Fitting a helical minibinder to a cyclin-dependent kinase regulatory subunit

A tyrosine sits in an acidic loop beside a small beta sheet, offering a partner both an aromatic face and a polar tip. It belongs to the target, the cyclin-dependent kinases regulatory subunit from Panagrolaimus, for which an 83-residue minibinder was edited. None of these binders was made or tested, so every structure and outcome here is a prediction.

Target: MKAPPSNTSSHHQKLPFYLRKPEVFPIDAYEFCYSDVYSDDDFDYRHVTIKEQYRKYVPQNCLFSEDEWRGIGVQMSPGWIHFMIHNPEPHILIFRRPKKN

Starting binder: SAEVRMLIQMLNQEATRDLKAIFRIMRIERRGGGSAEAQEEIAMLKGQIEELFEMRMAVKDMLEEAEEEEEEEEEEEEEEEEQ

Predicted complex (target, then binder):
């Protein structure tokens, strides 16, 4: 029986249960559609669209940590934060990053 | 297929417009939002969001139809090759 991840929790963020099955993830890079970066006064934004067939793997009440969205195969530079869920379209992952002054 | 990829890109581009409007409303409300001009802008942005939602539903229907047609065409091609 594998040791539970809690034995190392002091060094790693807790992963959602569905990310502990990597054979379902990661998805090939072709499965994601990345938007351009767009901005307001306070933040840069970007969103990543996954195929609707993978929608069931996107939690409706839980935001991904960096380890989690990298674990499903999203490839972006450090600093992007999954900060919002748009409930009509939860297969769109919505990220922001503080603007550099 | 090219049609499916095009429809997915259209949905992604339309999401940009929708999200910009949503983020603009959130910023106005966070900064107070009490002026008549701010409230008029919020009402306009909400109308844009409703229109974008209708457009996305139409594109989503087109995508479902295009994906269904791809599956039917692939099945027909496999049958013809076996003959």
């Amino acid at each position: 029986m594998k040791a539970p991840p809690s034995n190392t929790s002091s060094h790693h963020q807790k992963l959602p249960f569905y990310l502990r099955k990597p054979e379902v993830f990661p998805i090939d890079a072709y499965e994601f559609c990345y938007s351009d970066v767009y901005s307001d006064d306070d933040f840069d934004y970007r969103h990543v669209t996954i195929k609707e067939q993978y929608r069931k793997y996107v939690p409706q009440n839980c935001l991904f940590s960096e380890d989690e969205w990298r674990g499903i195969g999203v490839q972006m530079s450090p600093g992007w934060i999954h900060f919002m869920i748009h409930n009509p379209e939860p297969h769109i992952l919505i990220f922001r990053r503080p603007k550099k002054n | 297929s090219a049609e499916v990829r095009m429809l997915i890109q259209m949905l992604n581009q339309e999401a940009t417009r929708d999200l910009k409007a949503i983020f603009r409303i959130m910023r106005i409300e966070r900064r107070g939002g009490g002026s008549a001009e701010a409230q008029e802008e919020i009402a306009m942005l909400k109308g844009q969001i409703e229109e974008l939602f209708e457009m996305r539903m139409a594109v989503k229907d087109m995508l479902e139809e295009a994906e269904e047609e791809e599956e039917e065409e692939e099945e027909e091609e496999e049958e013809e090759e076996e003959q």

That tyrosine is the target's Tyr38. The binder laid its first helix across the sheet, while its second helix reached the target's Glu52 and Glu89. Each trial made one or more swaps in the running best, which was initially the starting binder.

The first trial combined L19M, K20F and R30L, all in the first helix. The binder's Leu19 had rested on the target's His47 and Ile94, Lys20 had lain against Tyr38, and Arg30 had formed a salt bridge with Asp42. The variant scored far below the start and had no reliable docked position. Removing positive charges beside an acidic loop may have hurt, though no swap could be blamed individually.

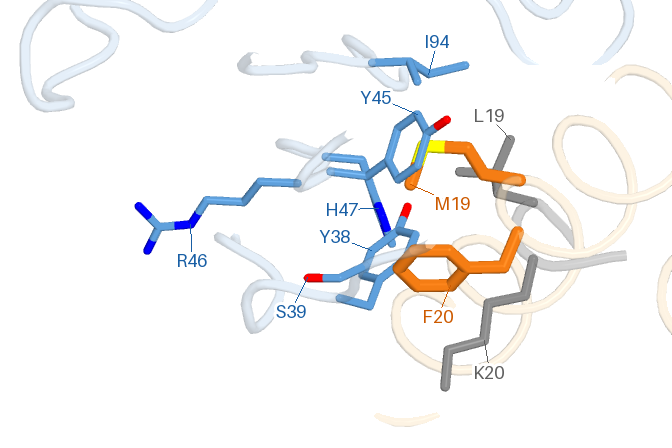
L19M and K20F on the earlier pose near Tyr38, His47 and Ile94, with old side chains gray, new ones orange and target residues blue. The close-ups each come from a single predicted structure, whose polar contacts are dashed; only those that persist from model to model count as bonds in the text.

Next came I8V, L19A and R27E. The binder's Ile8 had only grazed the target's Cys33, Leu19 lay on the sheet, and Arg27 paired with Asp40. This design also scored far below the start, and its placement was uncertain. Alanine probably left a gap over the sheet, and glutamate would face a loop of its own charge.

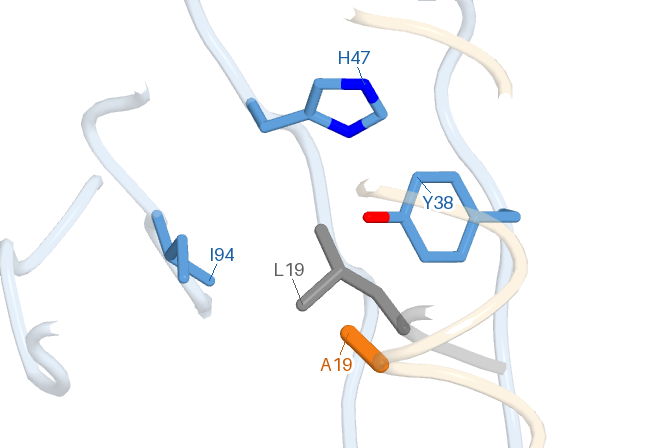
L19A on the earlier pose, with the target's Tyr38, His47 and Ile94.

The third trial made R30W and, in the second helix, R56K. These arginines had formed salt bridges with the target's Asp42 and Glu89, respectively. The result scored below the start, with no dependable model of the complex. Tryptophan cannot supply a charge, and lysine has less reach than arginine, so either could have mattered.

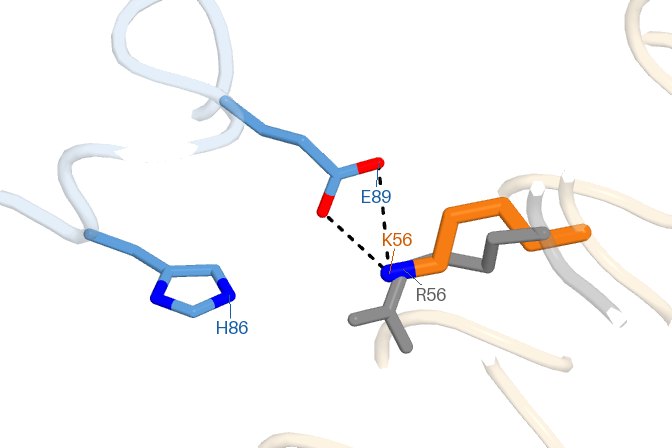
R56K beside the target's His86 and Glu89.

A15S, L19Q and K20V followed. The binder's Ala15 and Leu19 had both touched the target's His47, and Lys20 had touched Tyr38. The score fell far below the start's, and no convincing pose emerged. Serine and glutamine put polar groups where nonpolar ones had covered the sheet, a plausible cost if they found no hydrogen-bond partners.

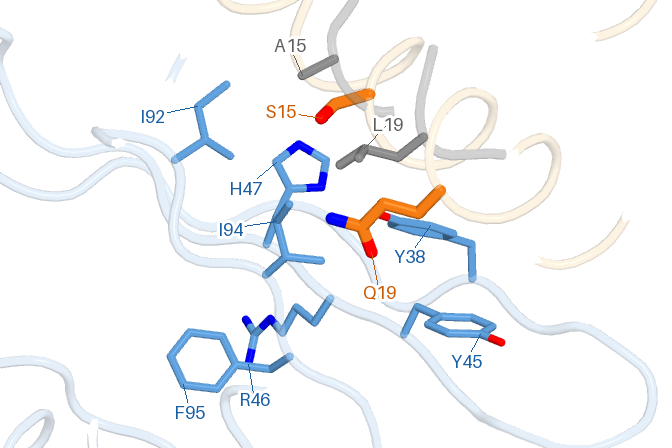
L19Q and A15S on the earlier pose, near the target's His47, Ile92 and Ile94.

The fifth trial made I8K, K20R and R27K, at the positions facing the target's Cys33, Tyr38 and Asp40, respectively. It scored above the start and became the running best. Lys8 still hardly met the target, but Arg20 kept the Tyr38 contact and added a hydrogen bond to the backbone of Ser39, while Lys27 paired with both Asp40 and Asp42. Elsewhere the binder's Ile22 met His86, and Asn12 lost its bond to the Cys33 backbone. A better fit to the acidic loop was the likely, though unisolated, cause.

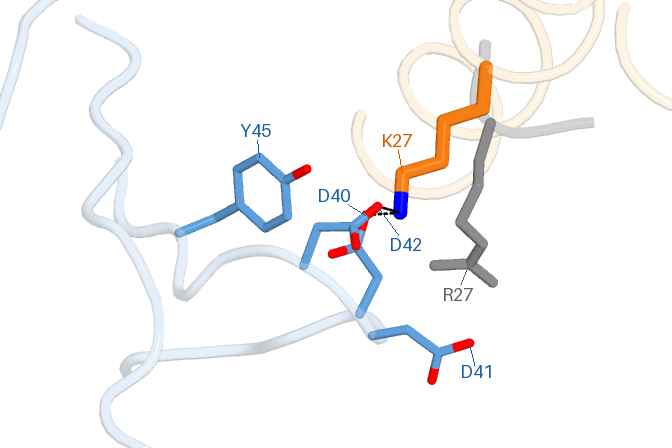
R27K among the target's Asp40, Asp41, Asp42 and Tyr45.

Then came A15L and D18Q. The binder's Ala15 had touched the target's His47, and Asp18 had sat close to the similarly charged Glu89. Scoring above the running best, this pair was carried forward. Leu15 reached Ile92 as well as His47, Gln18 hydrogen-bonded to His86, and the binder's Ile22 settled on Met84. Fuller packing and relief of repulsion probably outweighed the drawbacks: the binder's Asn12 lost its hydrogen bonds, and Arg30 came near the target's positive Arg96.

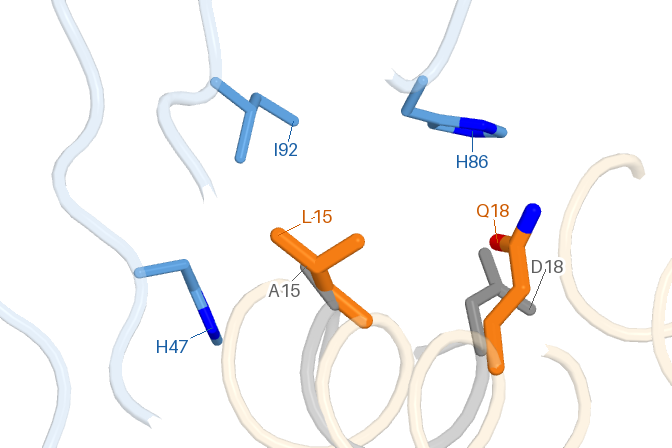
A15L and D18Q with the target's His47, His86 and Ile92.

The seventh trial was N12E alone. By now the binder's Asn12 only brushed the target's Ser35 and His47. The swap scored above the running best and was kept. Glu12 formed a hydrogen bond with His47, suggesting that the longer side chain could span a gap that asparagine no longer did.

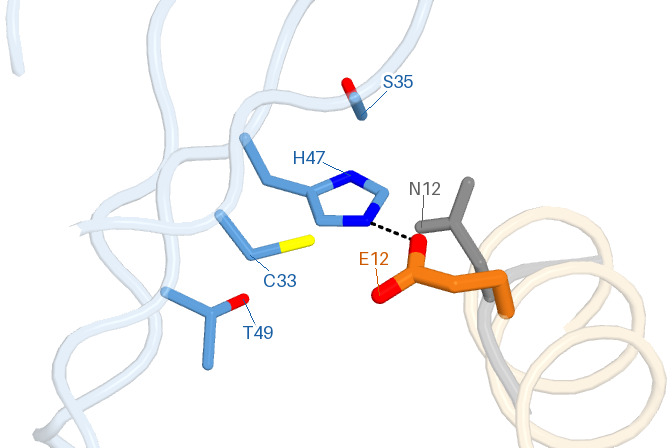
N12E near the target's Cys33, Ser35, His47 and Thr49.

L15Q and F23H were tried together. The binder's Leu15 covered the target's His47 and Ile92, while Phe23 nestled among Tyr38, Tyr45, Phe83, Met84 and Ile94. The variant scored far below the running best and could not be placed with confidence. Both swaps brought polar atoms onto largely hydrophobic surface, where shedding water would probably go unrewarded.

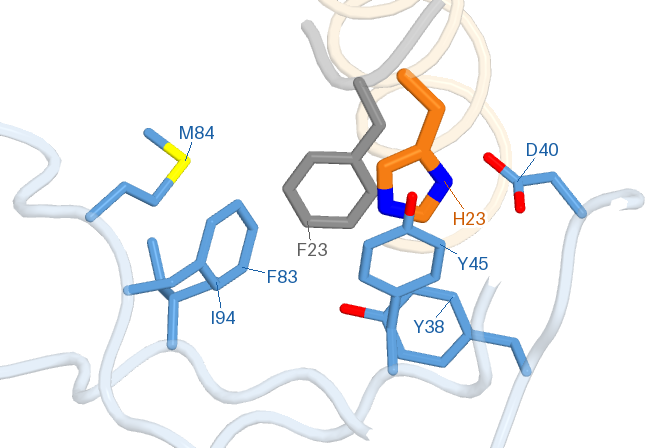
F23H on the earlier pose, among the target's Tyr38, Tyr45, Phe83, Met84 and Ile94.

The ninth trial paired L15I with Q18K, changing the leucine on the target's His47 and Ile92 and the glutamine bonded to His86. Its score landed far below the running best, again without a trustworthy pose. Isoleucine branches closer to the backbone than leucine and may have fitted poorly, while lysine cannot accept a hydrogen bond as glutamine can.

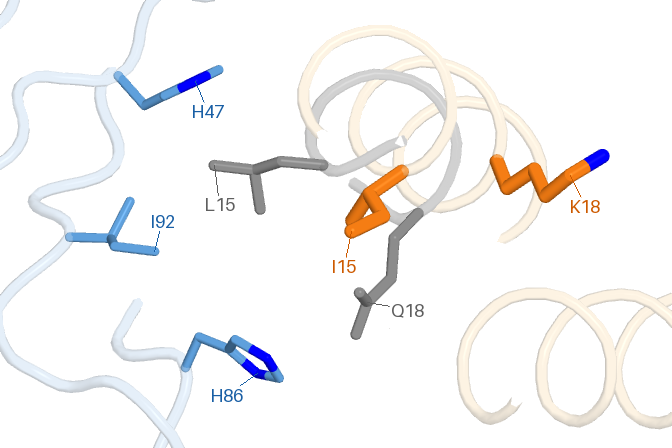
L15I and Q18K on the earlier pose, beside the target's His47, His86 and Ile92.

F23I and M57R came next. The binder's Phe23 occupied the aromatic patch, whereas Met57, in the second helix, barely reached the target's Glu89. The design scored about level with the running best and was not adopted. Ile23 held Tyr45, Phe83 and Met84 but lost Tyr38 and Ile94, and Arg57 found no lasting partner. The binder's Met26 gained Met84, perhaps offsetting the smaller side chain, although Gln18 lost its bond to His86.

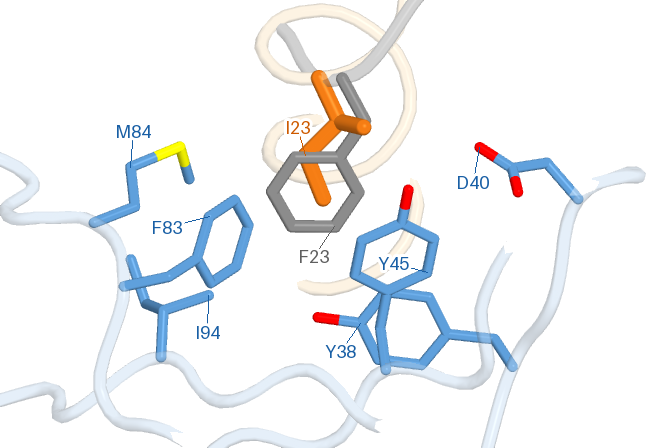
F23I with the target's Tyr38, Tyr45, Phe83, Met84 and Ile94.

The eleventh trial made L19F and K60F. The binder's Leu19 lay on the target's His47 and Ile94, and Lys60, in the second helix, paired with Glu52. This combination scored far below the running best. Phe19 actually touched more of the target, adding Tyr38, His86 and Ile92, but Phe60 scarcely met Glu52. The lost salt bridge or crowding by the ring might explain it; more contacts need not mean a better fit.

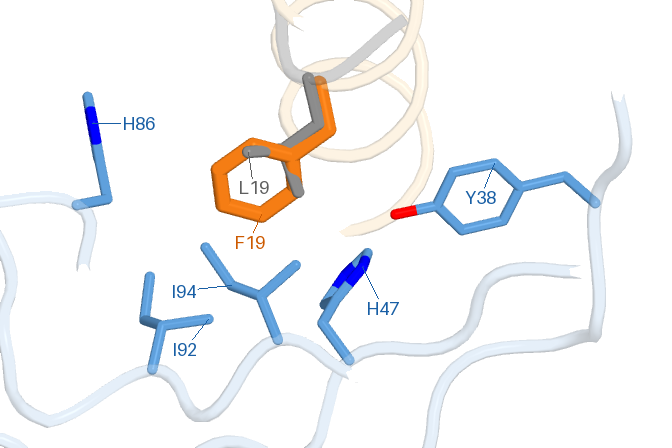
L19F among the target's Tyr38, His47, His86, Ile92 and Ile94.

T16Y, Q18L and K27M followed. The binder's Thr16 leaned on the target's Tyr38, Gln18 bonded to His86, and Lys27 now paired with Asp41 and Asp42. The score dropped far below the running best, and the binding arrangement was unresolved. Leucine and methionine could not replace those polar interactions, and tyrosine may have been too bulky.

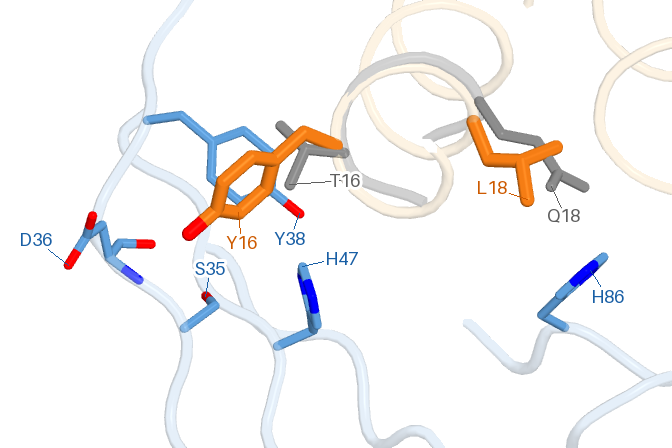
T16Y and Q18L on the earlier pose, near the target's Tyr38, His47 and His86.

The thirteenth trial made F23L and F53L. The binder's Phe23 sat in the aromatic patch, and Phe53, in the second helix, covered the target's Pro88 and Glu89. It scored below the running best. Leu23 kept Tyr38, Tyr45 and Phe83 but lost Met84 and Ile94, Leu53 only skimmed Pro88, and Arg20 lost its bond to Ser39. Since a smaller residue at 23 had been tolerated earlier, position 53 was a reasonable suspect, though leucine and isoleucine pack differently.

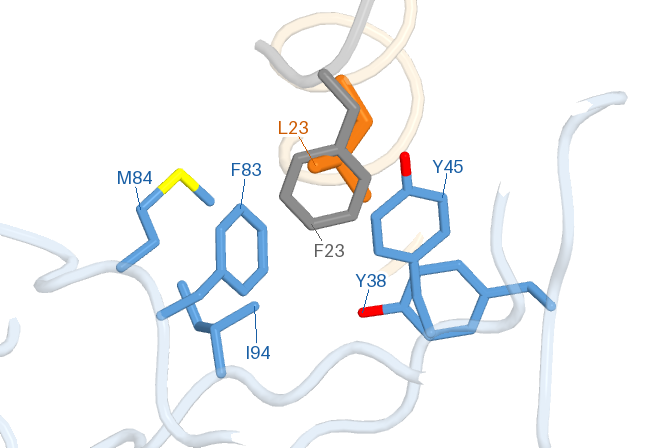
F23L with the target's Tyr38, Tyr45, Phe83, Met84 and Ile94.

I22F and F53S altered the binder residues lying on the target's Met84 and on Pro88 and Glu89, respectively. The pair scored below the running best. Phe22 merely kept the Met84 contact and Ser53 had no steady partner, although the binder's Lys60 gained a salt bridge with Glu89. Uncovering the proline, whose ring stacks well against aromatic side chains, was a likely cost.

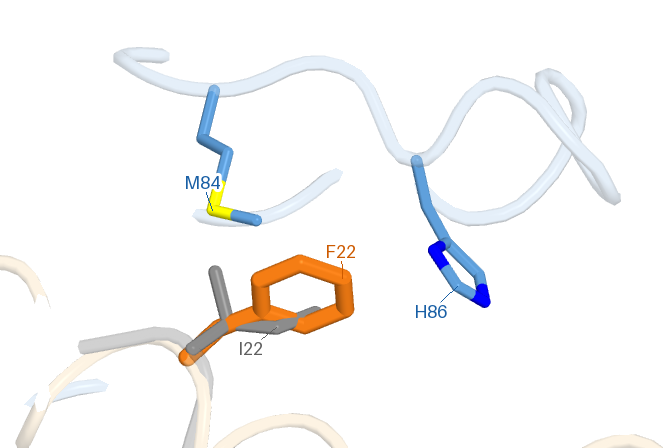
I22F beside the target's Met84 and His86.

The fifteenth trial combined E12S, L19F and F23N. The binder's Glu12 had bonded to the target's His47, while Leu19 and Phe23 had covered the hydrophobic middle of the site. The variant scored far below the running best. Ser12 lost steady contact, Phe19 spread as widely as before, and Asn23 retained only Tyr45. The larger ring apparently could not compensate for these losses, and may have added to them.

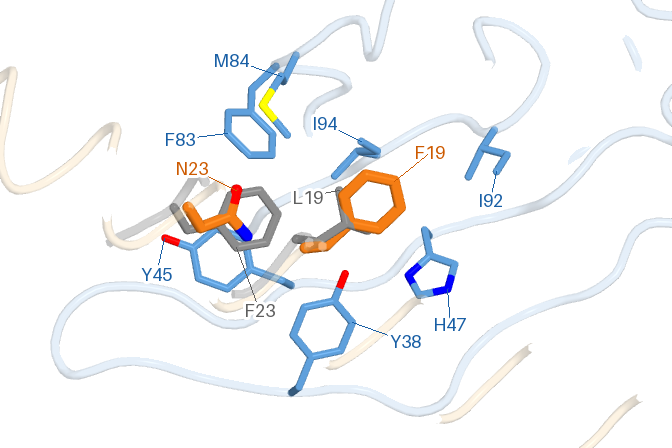
L19F and F23N near the target's Tyr38, Tyr45, His47, Phe83 and Ile94.

F53K and K60R changed the second helix, where Phe53 lay on the target's Pro88 and Glu89 and Lys60 paired with Glu52. Their score came in far below the running best. Lys53 made no persistent contact, while Arg60 bridged Glu52 and Glu89 but lay near the target's positive Arg55. As in the other trials at position 53, losing the aromatic ring was a plausible cause.

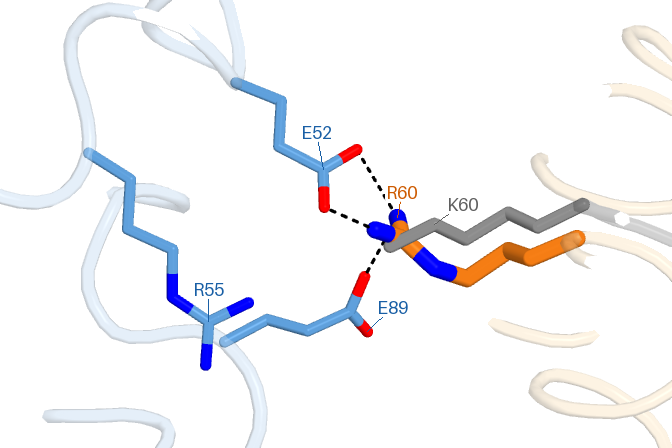
K60R with the target's Glu52, Arg55 and Glu89.

The seventeenth trial was E12I alone, replacing the glutamate bonded to the target's His47. It scored far below the running best. Ile12 barely reached Cys33, and the binder also lost the Gln18 bond to His86 and the Ile22 contact with Met84. The hydrogen bond at position 12 may therefore have helped seat the helix well beyond its own turn.

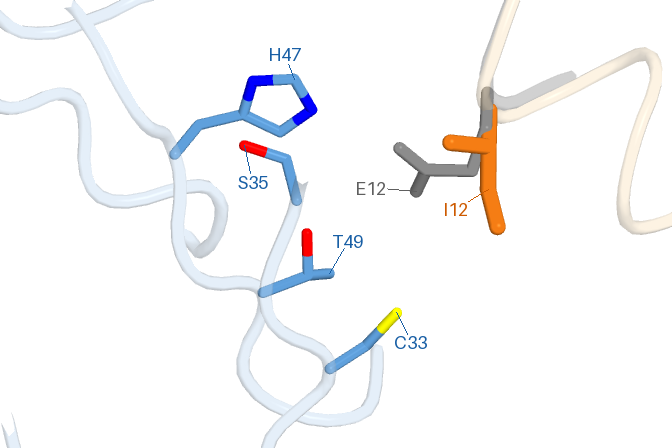
E12I near the target's Cys33, Ser35, His47 and Thr49.

The best design overall came from the seventh trial and carried I8K, N12E, A15L, D18Q, K20R and R27K. It scored far above the start, with a confidently predicted interface.

Final binder: SAEVRMLKQMLEQELTRQLRAIFRIMKIERRGGGSAEAQEEIAMLKGQIEELFEMRMAVKDMLEEAEEEEEEEEEEEEEEEEQ

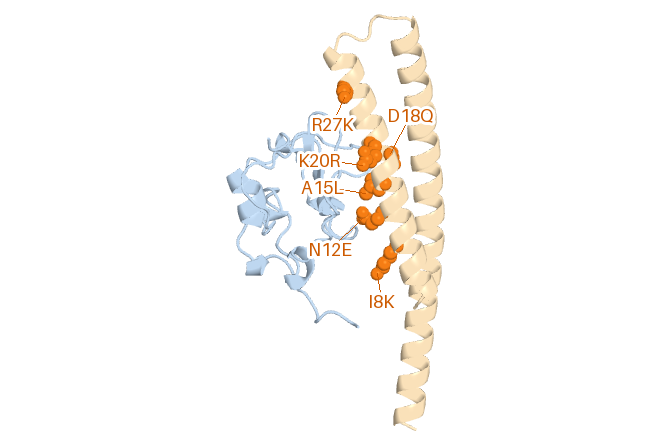
The final complex, with the target pale blue, the binder pale orange and side chains that differ from the start as orange spheres.

For this target, the predictions favor a hydrophobic strip on the first helix: binder Leu15 and Leu19 over the target's His47, Ile92 and Ile94, Ile22 on Met84, and Phe23 among Tyr38, Tyr45 and Phe83, where isoleucine also seemed tolerable. Beside that strip they favor hydrogen-bonding side chains, with Glu12 reaching the target's His47 and Gln18 reaching His86. Position 12 has the clearest evidence, because only it was changed alone.

Around the edge, the predictions favor binder Arg20 by the target's Tyr38 and Ser39, and positive residues at 27, 30 and 31 facing the acidic loop. On the second helix they favor Phe53 on the target's Pro88, Arg56 by Glu89 and Lys60 by Glu52. Judging mostly from combined swaps, they disfavor polar residues in the hydrophobic strip, reshaping Leu19, removing the ring at 53, negative charge near the target's acidic residues, and trading hydrogen bonds or salt bridges for nonpolar bulk.